The starting design is a 125-residue nanobody directed at a bacterial histidine phosphatase family protein. Every structure described here is a computed model, and every gain, loss or tie in binding is likewise an estimate, not a measurement.

Target sequence: MRSTMAPGGGSHRDACPPRKKRPPPRRRQSVLSVMDLFLIRHGQSQNNALPESQRVEDPGLTEIGHEQAKRLGEWISVLGLTKLVTSPFRRALQTTEPIRRATGLVPEVRTELHEQGGCYRGHTVENTVGRPGLTRAEIEQEFEGFGVADDIDGWWKSKPYEDFATARRRALELLQWTHKQFAETDERVAFVSHGDLMLLFLKHFHAETLDCPCNTSVTTVQIASGGGTQLTDFDRTEHLSPDLVTR

Starting nanobody: QVQLVETGGGLVQAGGSLRLSCAASGRTISSYTMAWFRQAPGTEREFVALINYKGLTLYADSVKGRFVISRDNDKNMAYLQMNSLKSEDTAIYYCGAARTRDLYEARSPDEYAYWGQGTQVTVSS

A model of the two together, with the target as the first chain:
Amino acid sequence: MRSTMAPGGGSHRDACPPRKKRPPPRRRQSVLSVMDLFLIRHGQSQNNALPESQRVEDPGLTEIGHEQAKRLGEWISVLGLTKLVTSPFRRALQTTEPIRRATGLVPEVRTELHEQGGCYRGHTVENTVGRPGLTRAEIEQEFEGFGVADDIDGWWKSKPYEDFATARRRALELLQWTHKQFAETDERVAFVSHGDLMLLFLKHFHAETLDCPCNTSVTTVQIASGGGTQLTDFDRTEHLSPDLVTR
Amino acid sequence: QVQLVETGGGLVQAGGSLRLSCAASGRTISSYTMAWFRQAPGTEREFVALINYKGLTLYADSVKGRFVISRDNDKNMAYLQMNSLKSEDTAIYYCGAARTRDLYEARSPDEYAYWGQGTQVTVSS
């Protein structure tokens, strides 16, 4: 009879209450697994802090954003992360760096984690112009120790603005990829991504409408063997003092 | 709950300018799409302009090039700069806040949970 709680670190607040309740002979893969997914919104970026007329296509973090990311790295490092995956946007890469330092994990840069809309400039829908996004060489030069796939060569390739319908489908593809990679594992995976993509991702399995999460917030999702997917905690900011909470 | 209060309406000659302000309270507007709609007597409330949380804007064809929507999240304000005003712009102007993030859905007044009381703009010939 196995009714063990998964051992969690004392500081892992996104762990669910213990699941309980009967058993058979096992092949090695018959052990039930629960993977934990940690969705992290990037820290405050220069566009978050600027009037819209001054916003740029791929801003970095503000000083507040860097402090948020530092505190995030200290806090999340005790959660036993096994994988770290990040958006190719500069603000996400910068948010990921303290996590990399704290955990020793090699972040995997994946284009699918980018924000709704892609990389563009312009302030009116009809006047947007797609921009290339960072190249592999640019990411490797600035973000030493990140795993950059060969297909990141201007990761957006100056494609047009991505509408919400397209981003909703990309979020589903990301969820399906996540299930394929991790659903039969006990991995503890962090995705450093963006507010709109995270909300679109969650909408595929969570019915309630959610507000955009805070910068560097941590949202937890559990995926059980067999693919059951559940939001277990949303918009956690315990690593931030009140004056550092931004949206 | 978000409370919205419009100011800046009034009487202006054709060709003139006005700037409308929408002051929000109760919650920060930083995560909302903010919009201006207008309604002339005997008509339905008509979309004018919107600005989403990322600062991307969308305008009704009738106002493109003449009106500029903006927001200031630090002051919890949205604005509508109206230039080159025409008599056809005469209406009550309403500020709205919506949780929807899809720009094209946000052109529908049905997406807006919060509205101001409206401010009258009258353009004389």
């Amino acid at each position: 009879m196995r009714s063990t709680m998964a051992p969690g670190g004392g500081s892992h607040r996104d762990a669910c209450p213990p699941r309980k309740k009967r058993p058979p002979p096992r092949r090695r893969q018959s052990v039930l697994s629960v993977m934990d997914l940690f969705l992290i919104r990037h820290g405050q970026s220069q566009n978050n802090a600027l009037p819209e007329s001054q916003r740029v296509e791929d801003p970095g973090l503000t000083e507040i954003g860097h402090e948020q990311a530092k505190r995030l790295g200290e806090w999340i490092s005790v959660l036993g992360l096994t994988k770290l995956v990040t958006s190719p946007f500069r603000r996400a890469l910068q948010t990921t760096e303290p996590i990399r330092r704290a955990t020793g994990l090699v972040p995997e840069v994946r284009t699918e984690l980018h924000e709704q809309g892609g990389c563009y400039r312009g302030h009116t829908v009809e006047n947007t112009v797609g921009r290339p996004g960072l190249t592999r060489a640019e990411i490797e030069q600035e973000f030493e120790g990140f795993g950059v796939a060969d297909d990141i060569d201007g990761w957006w390739k100056s494609k047009p603005y991505e509408d919400f319908a397209t981003a909703r489908r990309r979020a589903l593809e990301l969820l399906q990829w996540t299930h394929k990679q991790f659903a039969e594992t006990d991995e503890r995976v962090a995705f450093v991504s963006h507010g709109d993509l995270m909300l679109l991702f969650l909408k595929h399995f969570h019915a309630e409408t959610l507000d955009c999460p805070c910068n560097t917030s941590v949202t937890t999702v559990q995926i059980a063997s067999g693919g059951g997917t559940q939001l277990t905690d949303f918009d956690r900011t315990e690593h931030l003092s009140p004056d550092l909470v931004t949206r | 709950q978000v409370q919205l209060v419009e100011t800046g309406g009034g009487l202006v000659q054709a060709g003139g300018s006005l700037r409308l302000s929408c002051a929000a309270s109760g919650r920060t507007i930083s995560s909302y799409t903010m919009a201006w709609f207008r309604q002339a007597p005997g008509t339905e409330r008509e979309f004018v302009a919107l600005i989403n949380y990322k600062g991307l804007t969308l305008y009704a064809d009738s106002v493109k090039g003449r009106f500029v929507i903006s927001r200031d999240n630090d002051k919890n304000m949205a604005y509508l700069q109206m230039n080159s005003l025409k008599s056809e712009d005469t209406a009550i102007y309403y500020c709205g806040a919506a949780r929807t993030r899809d720009l094209y859905e946000a052109r529908s007044p049905d997406e807006y949970a919060y509205w101001g009381q409206g401010t009258q703009v009258t353009v004389s010939s």

Numbering runs sequentially along each chain, without an antibody numbering scheme. The binder sits on the target mainly through CDR2 and CDR3. In CDR2, Y53 hydrogen-bonds to the target's helical residue D196. Its neighbour K54 forms a salt bridge with D196 and hydrogen bonds with target R55 and Q116. Binder L56 packs against target H123, T124, V125 and Y161, while T57 pairs its backbone with that of H123 and V125.

In CDR3, R101 lies against target F164, L199 and C212 and also pairs with D196. Binder D102 rests on F164, and R99 forms a salt bridge with target D211. The framework adds a salt bridge from K64 to target E126.

Each candidate is built from the best design so far, called the reference, and compared with it.

## Candidate 1: S31P/R101F

Placed in the reference, S31P/R101F is predicted to be very unfavorable to binding. No reliable pose emerges. S31, in CDR1, has no lasting target contact to lose, although proline could distort its loop. R101 offers both a long stem for packing and a positive tip for target D196. Phenylalanine cannot keep that salt bridge, making it the likelier culprit, but the substitutions are not separated.

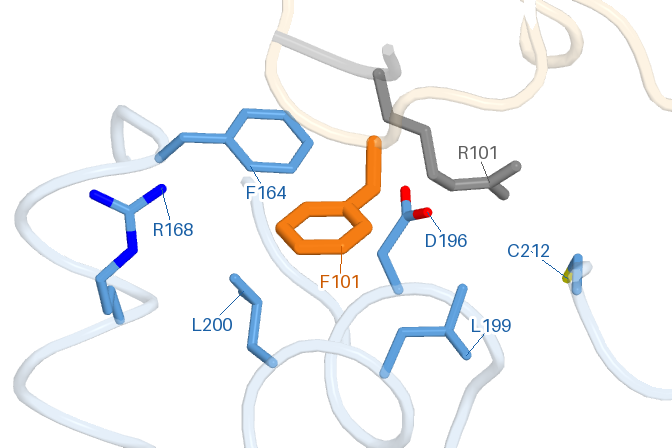
R101F is shown near target F164, D196, L199 and C212, with the old side chain gray, the new one orange and target residues blue. Throughout, dashed lines are the polar contacts of just the one model drawn; the discussion ignores those that don't recur across predictions.

## Candidate 2: L58W/L103R

Bearing L58W/L103R, the binder is expected to bind far less strongly. In the reference, L58 in CDR2 and L103 in CDR3 both graze target V125, and L103 also brushes Y161. The variant cannot be placed with confidence. A bulky indole and a charged arginine may be hard to accommodate beside this largely nonpolar patch.

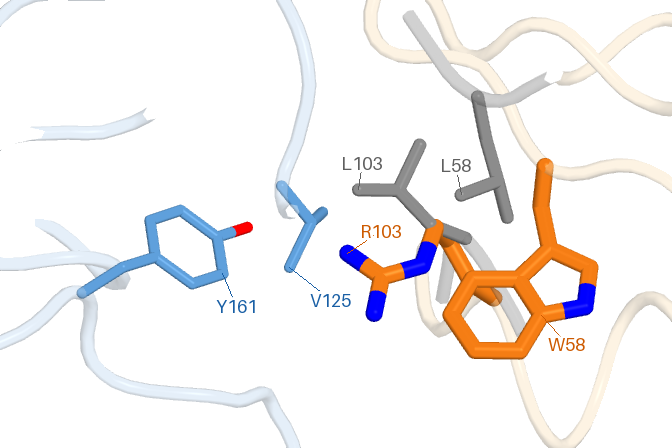
L103R and L58W are shown with target V125 and Y161.

## Candidate 3: G55E/L56I/R99N/Y104V

A first look at G55E/L56I/R99N/Y104V suggests a large predicted loss of binding. With no dependable pose, we can only reason from the old contacts. Binder G55 lies close to target E52, R55 and H123, where glutamate may not fit. L56I reshapes a well-packed side chain, R99N gives up the charge that pairs with target D211, and Y104V shrinks a residue that skims target V125. Any of these could contribute.

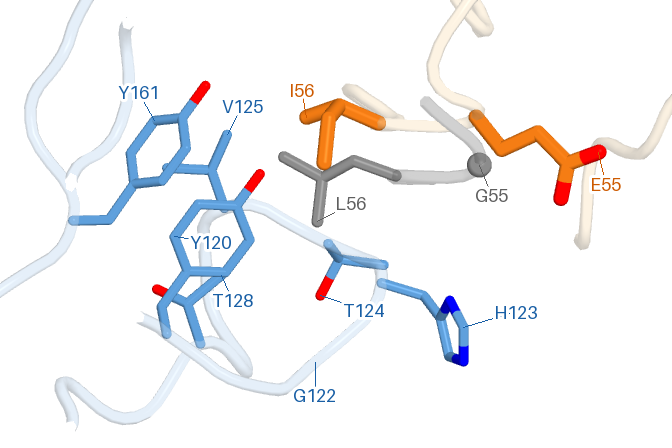
L56I and G55E are shown with target Y120, H123, T124, V125 and Y161.

## Candidate 4: K54R/L58M

As a result of K54R/L58M, predicted affinity increases. R54 retains the lysine's hydrogen bonds to target R55 and Q116 and its salt bridge with D196. M58 packs against target V125, which leucine only grazed. Flexible methionine may reach that surface better, and arginine's broad charged group may suit the polar site, but neither can take sole credit. Both substitutions enter the reference.

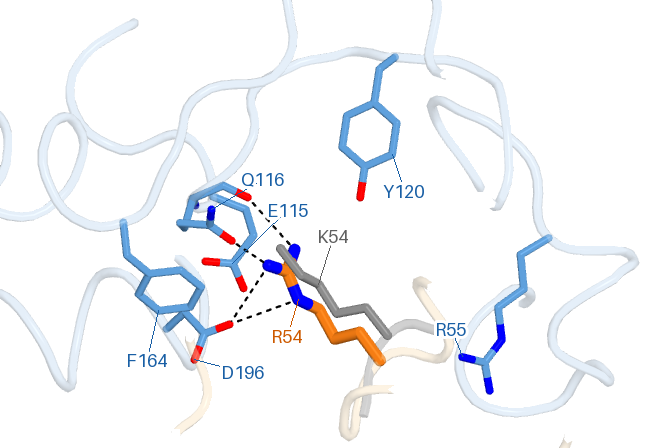
K54R is shown among target R55, E115, Q116 and D196.

## Candidate 5: S31D/N52S/M58L/T100H

Built from the reference, the S31D/N52S/M58L/T100H variant is the weaker binder in the model. Returning to leucine at 58 trades the packing on target V125 for a glancing contact with E126. Binder D31 only brushes target C212 and R247, and binder positions 52 and 100 make no steady contact before or after. The lost packing is the most visible explanation, though the other substitutions could alter loop shape.

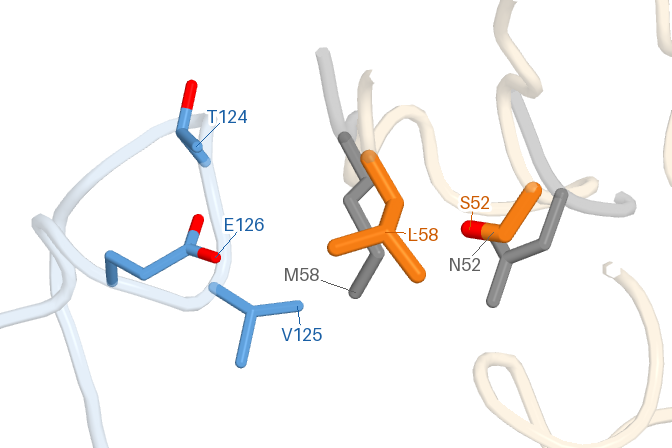
M58L and N52S are shown with target T124, V125 and E126.

## Candidate 6: Y53K

On its own, Y53K appears in the prediction to be unfavorable to binding. The tyrosine packs on and hydrogen-bonds to target D196. Lysine might seem a natural partner for that aspartate, but it keeps neither contact and ends up near the target's positive R41. Repulsion is a plausible cause: a new charge meets all its neighbours, including those of like sign.

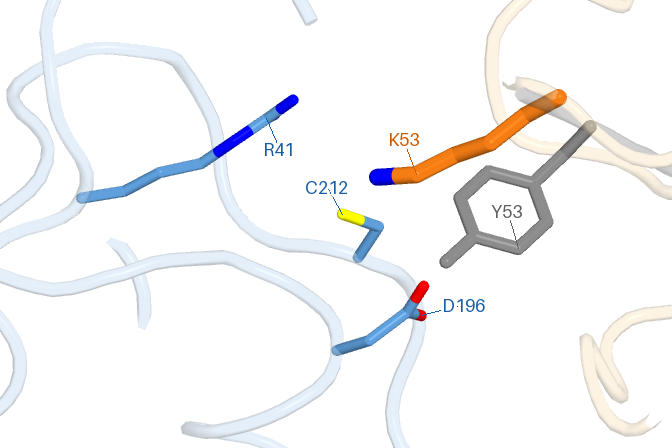
Y53K is shown with target R41, D196 and C212.

## Candidate 7: R54K/G55N/L56K/M58L

With R54K/G55N/L56K/M58L, the binder is predicted to hold the target much more weakly. No convincing pose is found. Positions 54 and 58 merely regain their starting residues, which did support a pose, so suspicion falls on the other pair. G55N adds a side chain close to the target, and L56K puts a charge where leucine nestles against target H123, T124, V125 and Y161.

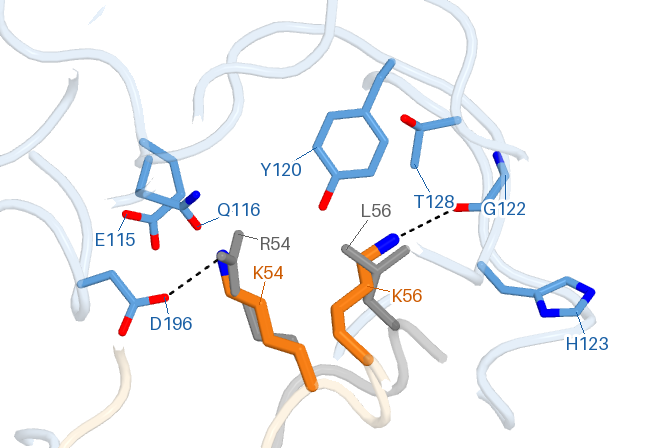
L56K and R54K are shown with target E115, Q116, Y120, H123 and D196.

## Candidate 8: D102N

The computed verdict on D102N is that it hurts binding. Asparagine packs on target F164 just as aspartate does, and binder R54 even gains packing on target E115. These contacts do not explain the loss. The negative charge may help organize the arginine-rich CDR3, but that is conjecture.

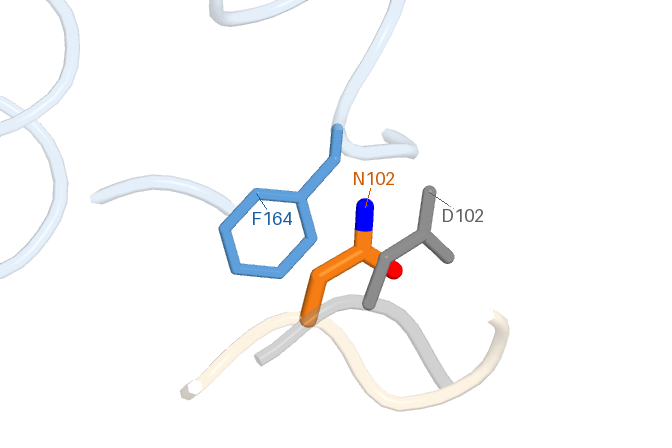
D102N is shown beside target F164.

## Candidate 9: L103P

With L103P in place, modelled affinity rises. The leucine makes only a faint contact with target Y161, whereas proline packs against both V125 and F164. Its compact nonpolar ring seems to suit that surface, and its restricted backbone may help hold CDR3 in shape. This gain belongs to a single substitution, which joins the reference.

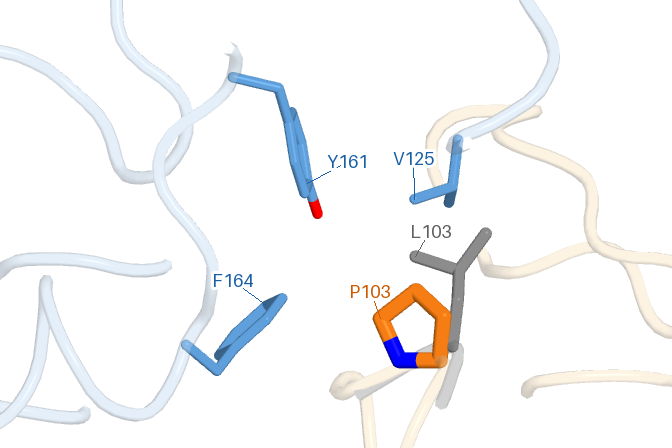
L103P is shown with target V125, Y161 and F164.

## Candidate 10: S31T

The S31T variant is predicted to be neither stronger nor weaker than the reference. Threonine just reaches target R247, where serine has no steady contact. Elsewhere, binder R54 gains packing on target E115, while binder E105 loses a salt bridge with target R168 that the reference makes. These shifts bring no clear net benefit, and the reference stands.

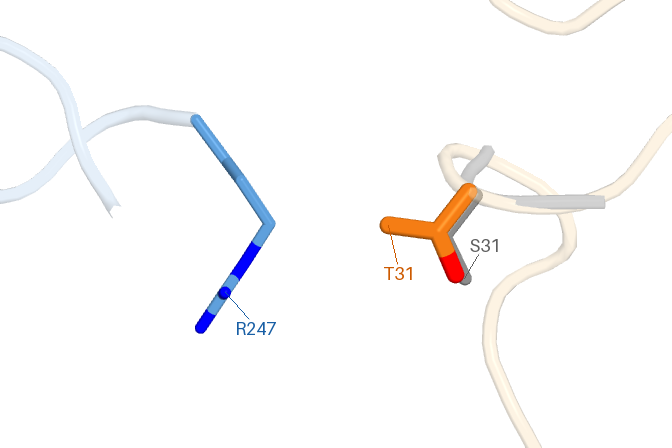
S31T is shown near target R247.

## Candidate 11: Y53I/T57I/S108G/D110E

In the model, Y53I/T57I/S108G/D110E seems favorable to binding. I57 preserves the backbone pairing with target H123 and V125, replacing threonine's other hydrogen bonds with packing on T124. I53 gives up the contacts with target D196, but unlike lysine it brings no charge toward R41. CDR3 positions 108 and 110 stay out of steady contact, and binder R54 gains packing on target E115.

Better packing may outweigh the lost hydrogen bonds, although no substitution is isolated. All four are carried forward.

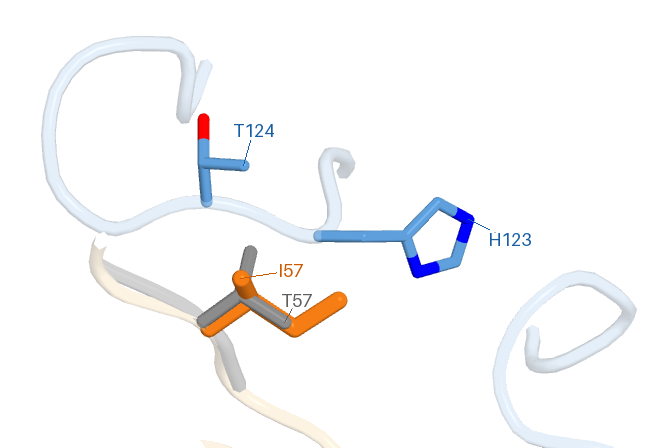
T57I is shown with target H123 and T124.

## Candidate 12: S31T/A98S

Carrying S31T/A98S, the binder is expected to bind with about the same strength. T31 again only grazes target R247, and position 98 in CDR3 has no steady contact as either alanine or serine. Such modest changes outside the main interface appear to matter little, and neither is kept.

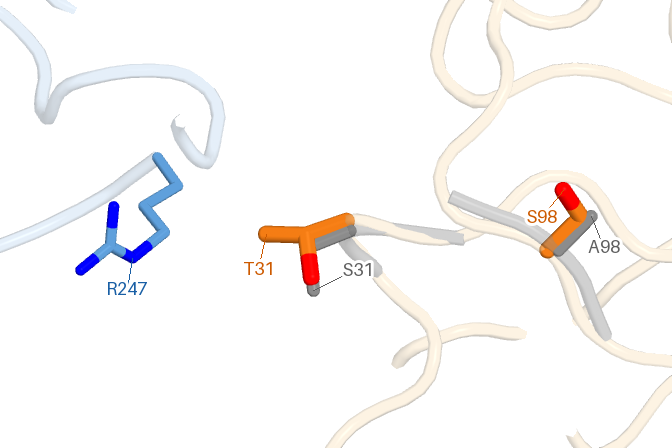
S31T and A98S are shown with target R247.

## Candidate 13: M58V/R99H/R101W/P103V

For M58V/R99H/R101W/P103V, the prediction is a severe loss of binding. No trustworthy pose remains. Histidine is mostly uncharged and tryptophan is neutral, so the salt bridges to target D211 and D196 are probably forfeited. The valines also replace residues that pack on target V125. As in candidate 1, an aromatic at 101 accompanies a large loss, though again alongside other changes.

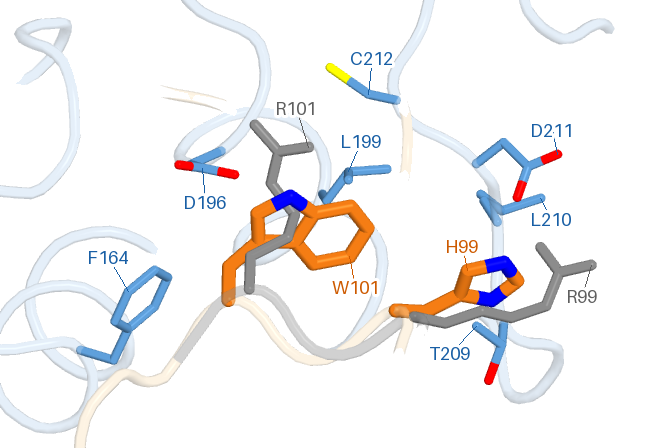
R101W and R99H are shown with target F164, D196, L199, D211 and C212.

## Candidate 14: I51F/R54D/R99E/D102F

Following I51F/R54D/R99E/D102F, computed affinity falls sharply. The variant has no credible pose. R54D and R99E reverse the charges facing target D196 and D211, probably turning attraction into repulsion. Phenylalanines also add bulk where binder I51 packs on target E52 and binder D102 on target F164. The individual effects cannot be untangled.

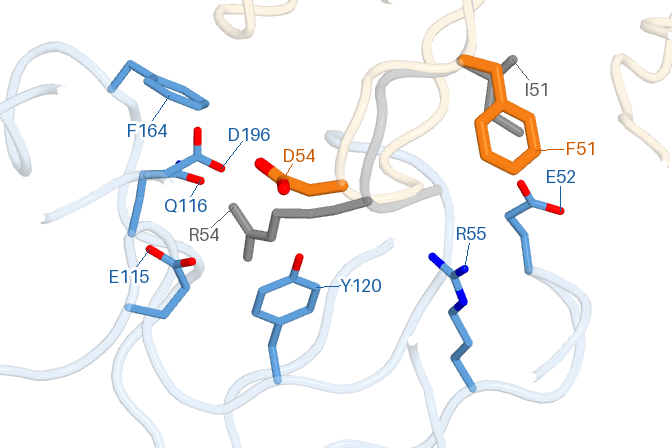
R54D and I51F are shown laid onto the reference's pose, with target E52, R55, E115, Q116 and D196.

## Candidate 15: S31T

Made in the current reference, the S31T variant is predicted to bind about as well as its parent. The faint contact with target R247 returns, while binder K64 loses its packing on target E126. Position 31 again seems indifferent to the extra methyl group, and the reference is unchanged.

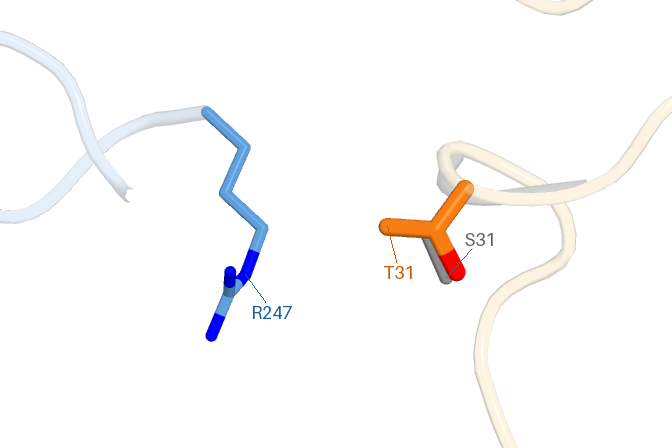
S31T is shown beside target R247.

## What the target wants

The best design is candidate 11, which differs from the start by Y53I/K54R/T57I/L58M/L103P/S108G/D110E. It is predicted to bind far better than the starting design, with moderate confidence in the modelled interface.

Final nanobody: QVQLVETGGGLVQAGGSLRLSCAASGRTISSYTMAWFRQAPGTEREFVALINIRGLIMYADSVKGRFVISRDNDKNMAYLQMNSLKSEDTAIYYCGAARTRDPYEARGPEEYAYWGQGTQVTVSS

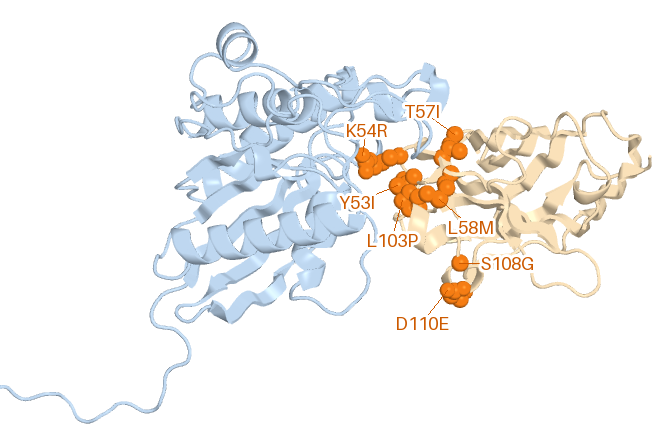
The final complex is shown with the target pale blue, the binder pale orange and the side chains that differ from the start as orange spheres.

The predictions favor positive side chains facing the target's acidic residues: binder R54 and R101 at D196, R99 at D211 and K64 at E126. Arginine at 101 also supplies packing against target F164, L199 and C212. Acidic residues have a place too, with binder E105 pairing with target R168 and aspartate preferred to asparagine at 102.

Along the target loop from H123 to V125, the models favor backbone pairing at binder position 57, surrounded by nonpolar packing from L56, I57 and M58, with Y59 and Y104 also contributing. Proline at 103 has the clearest individual support, packing on both target V125 and F164. Serine and threonine do about equally well at binder position 31.

The predictions argue against lysine at binder position 53, near target R41. They also caution against removing or reversing the positive charges at 54, 99 and 101, replacing G55, or putting charges at 56 and 103, although these warnings rest on candidates with several substitutions at once.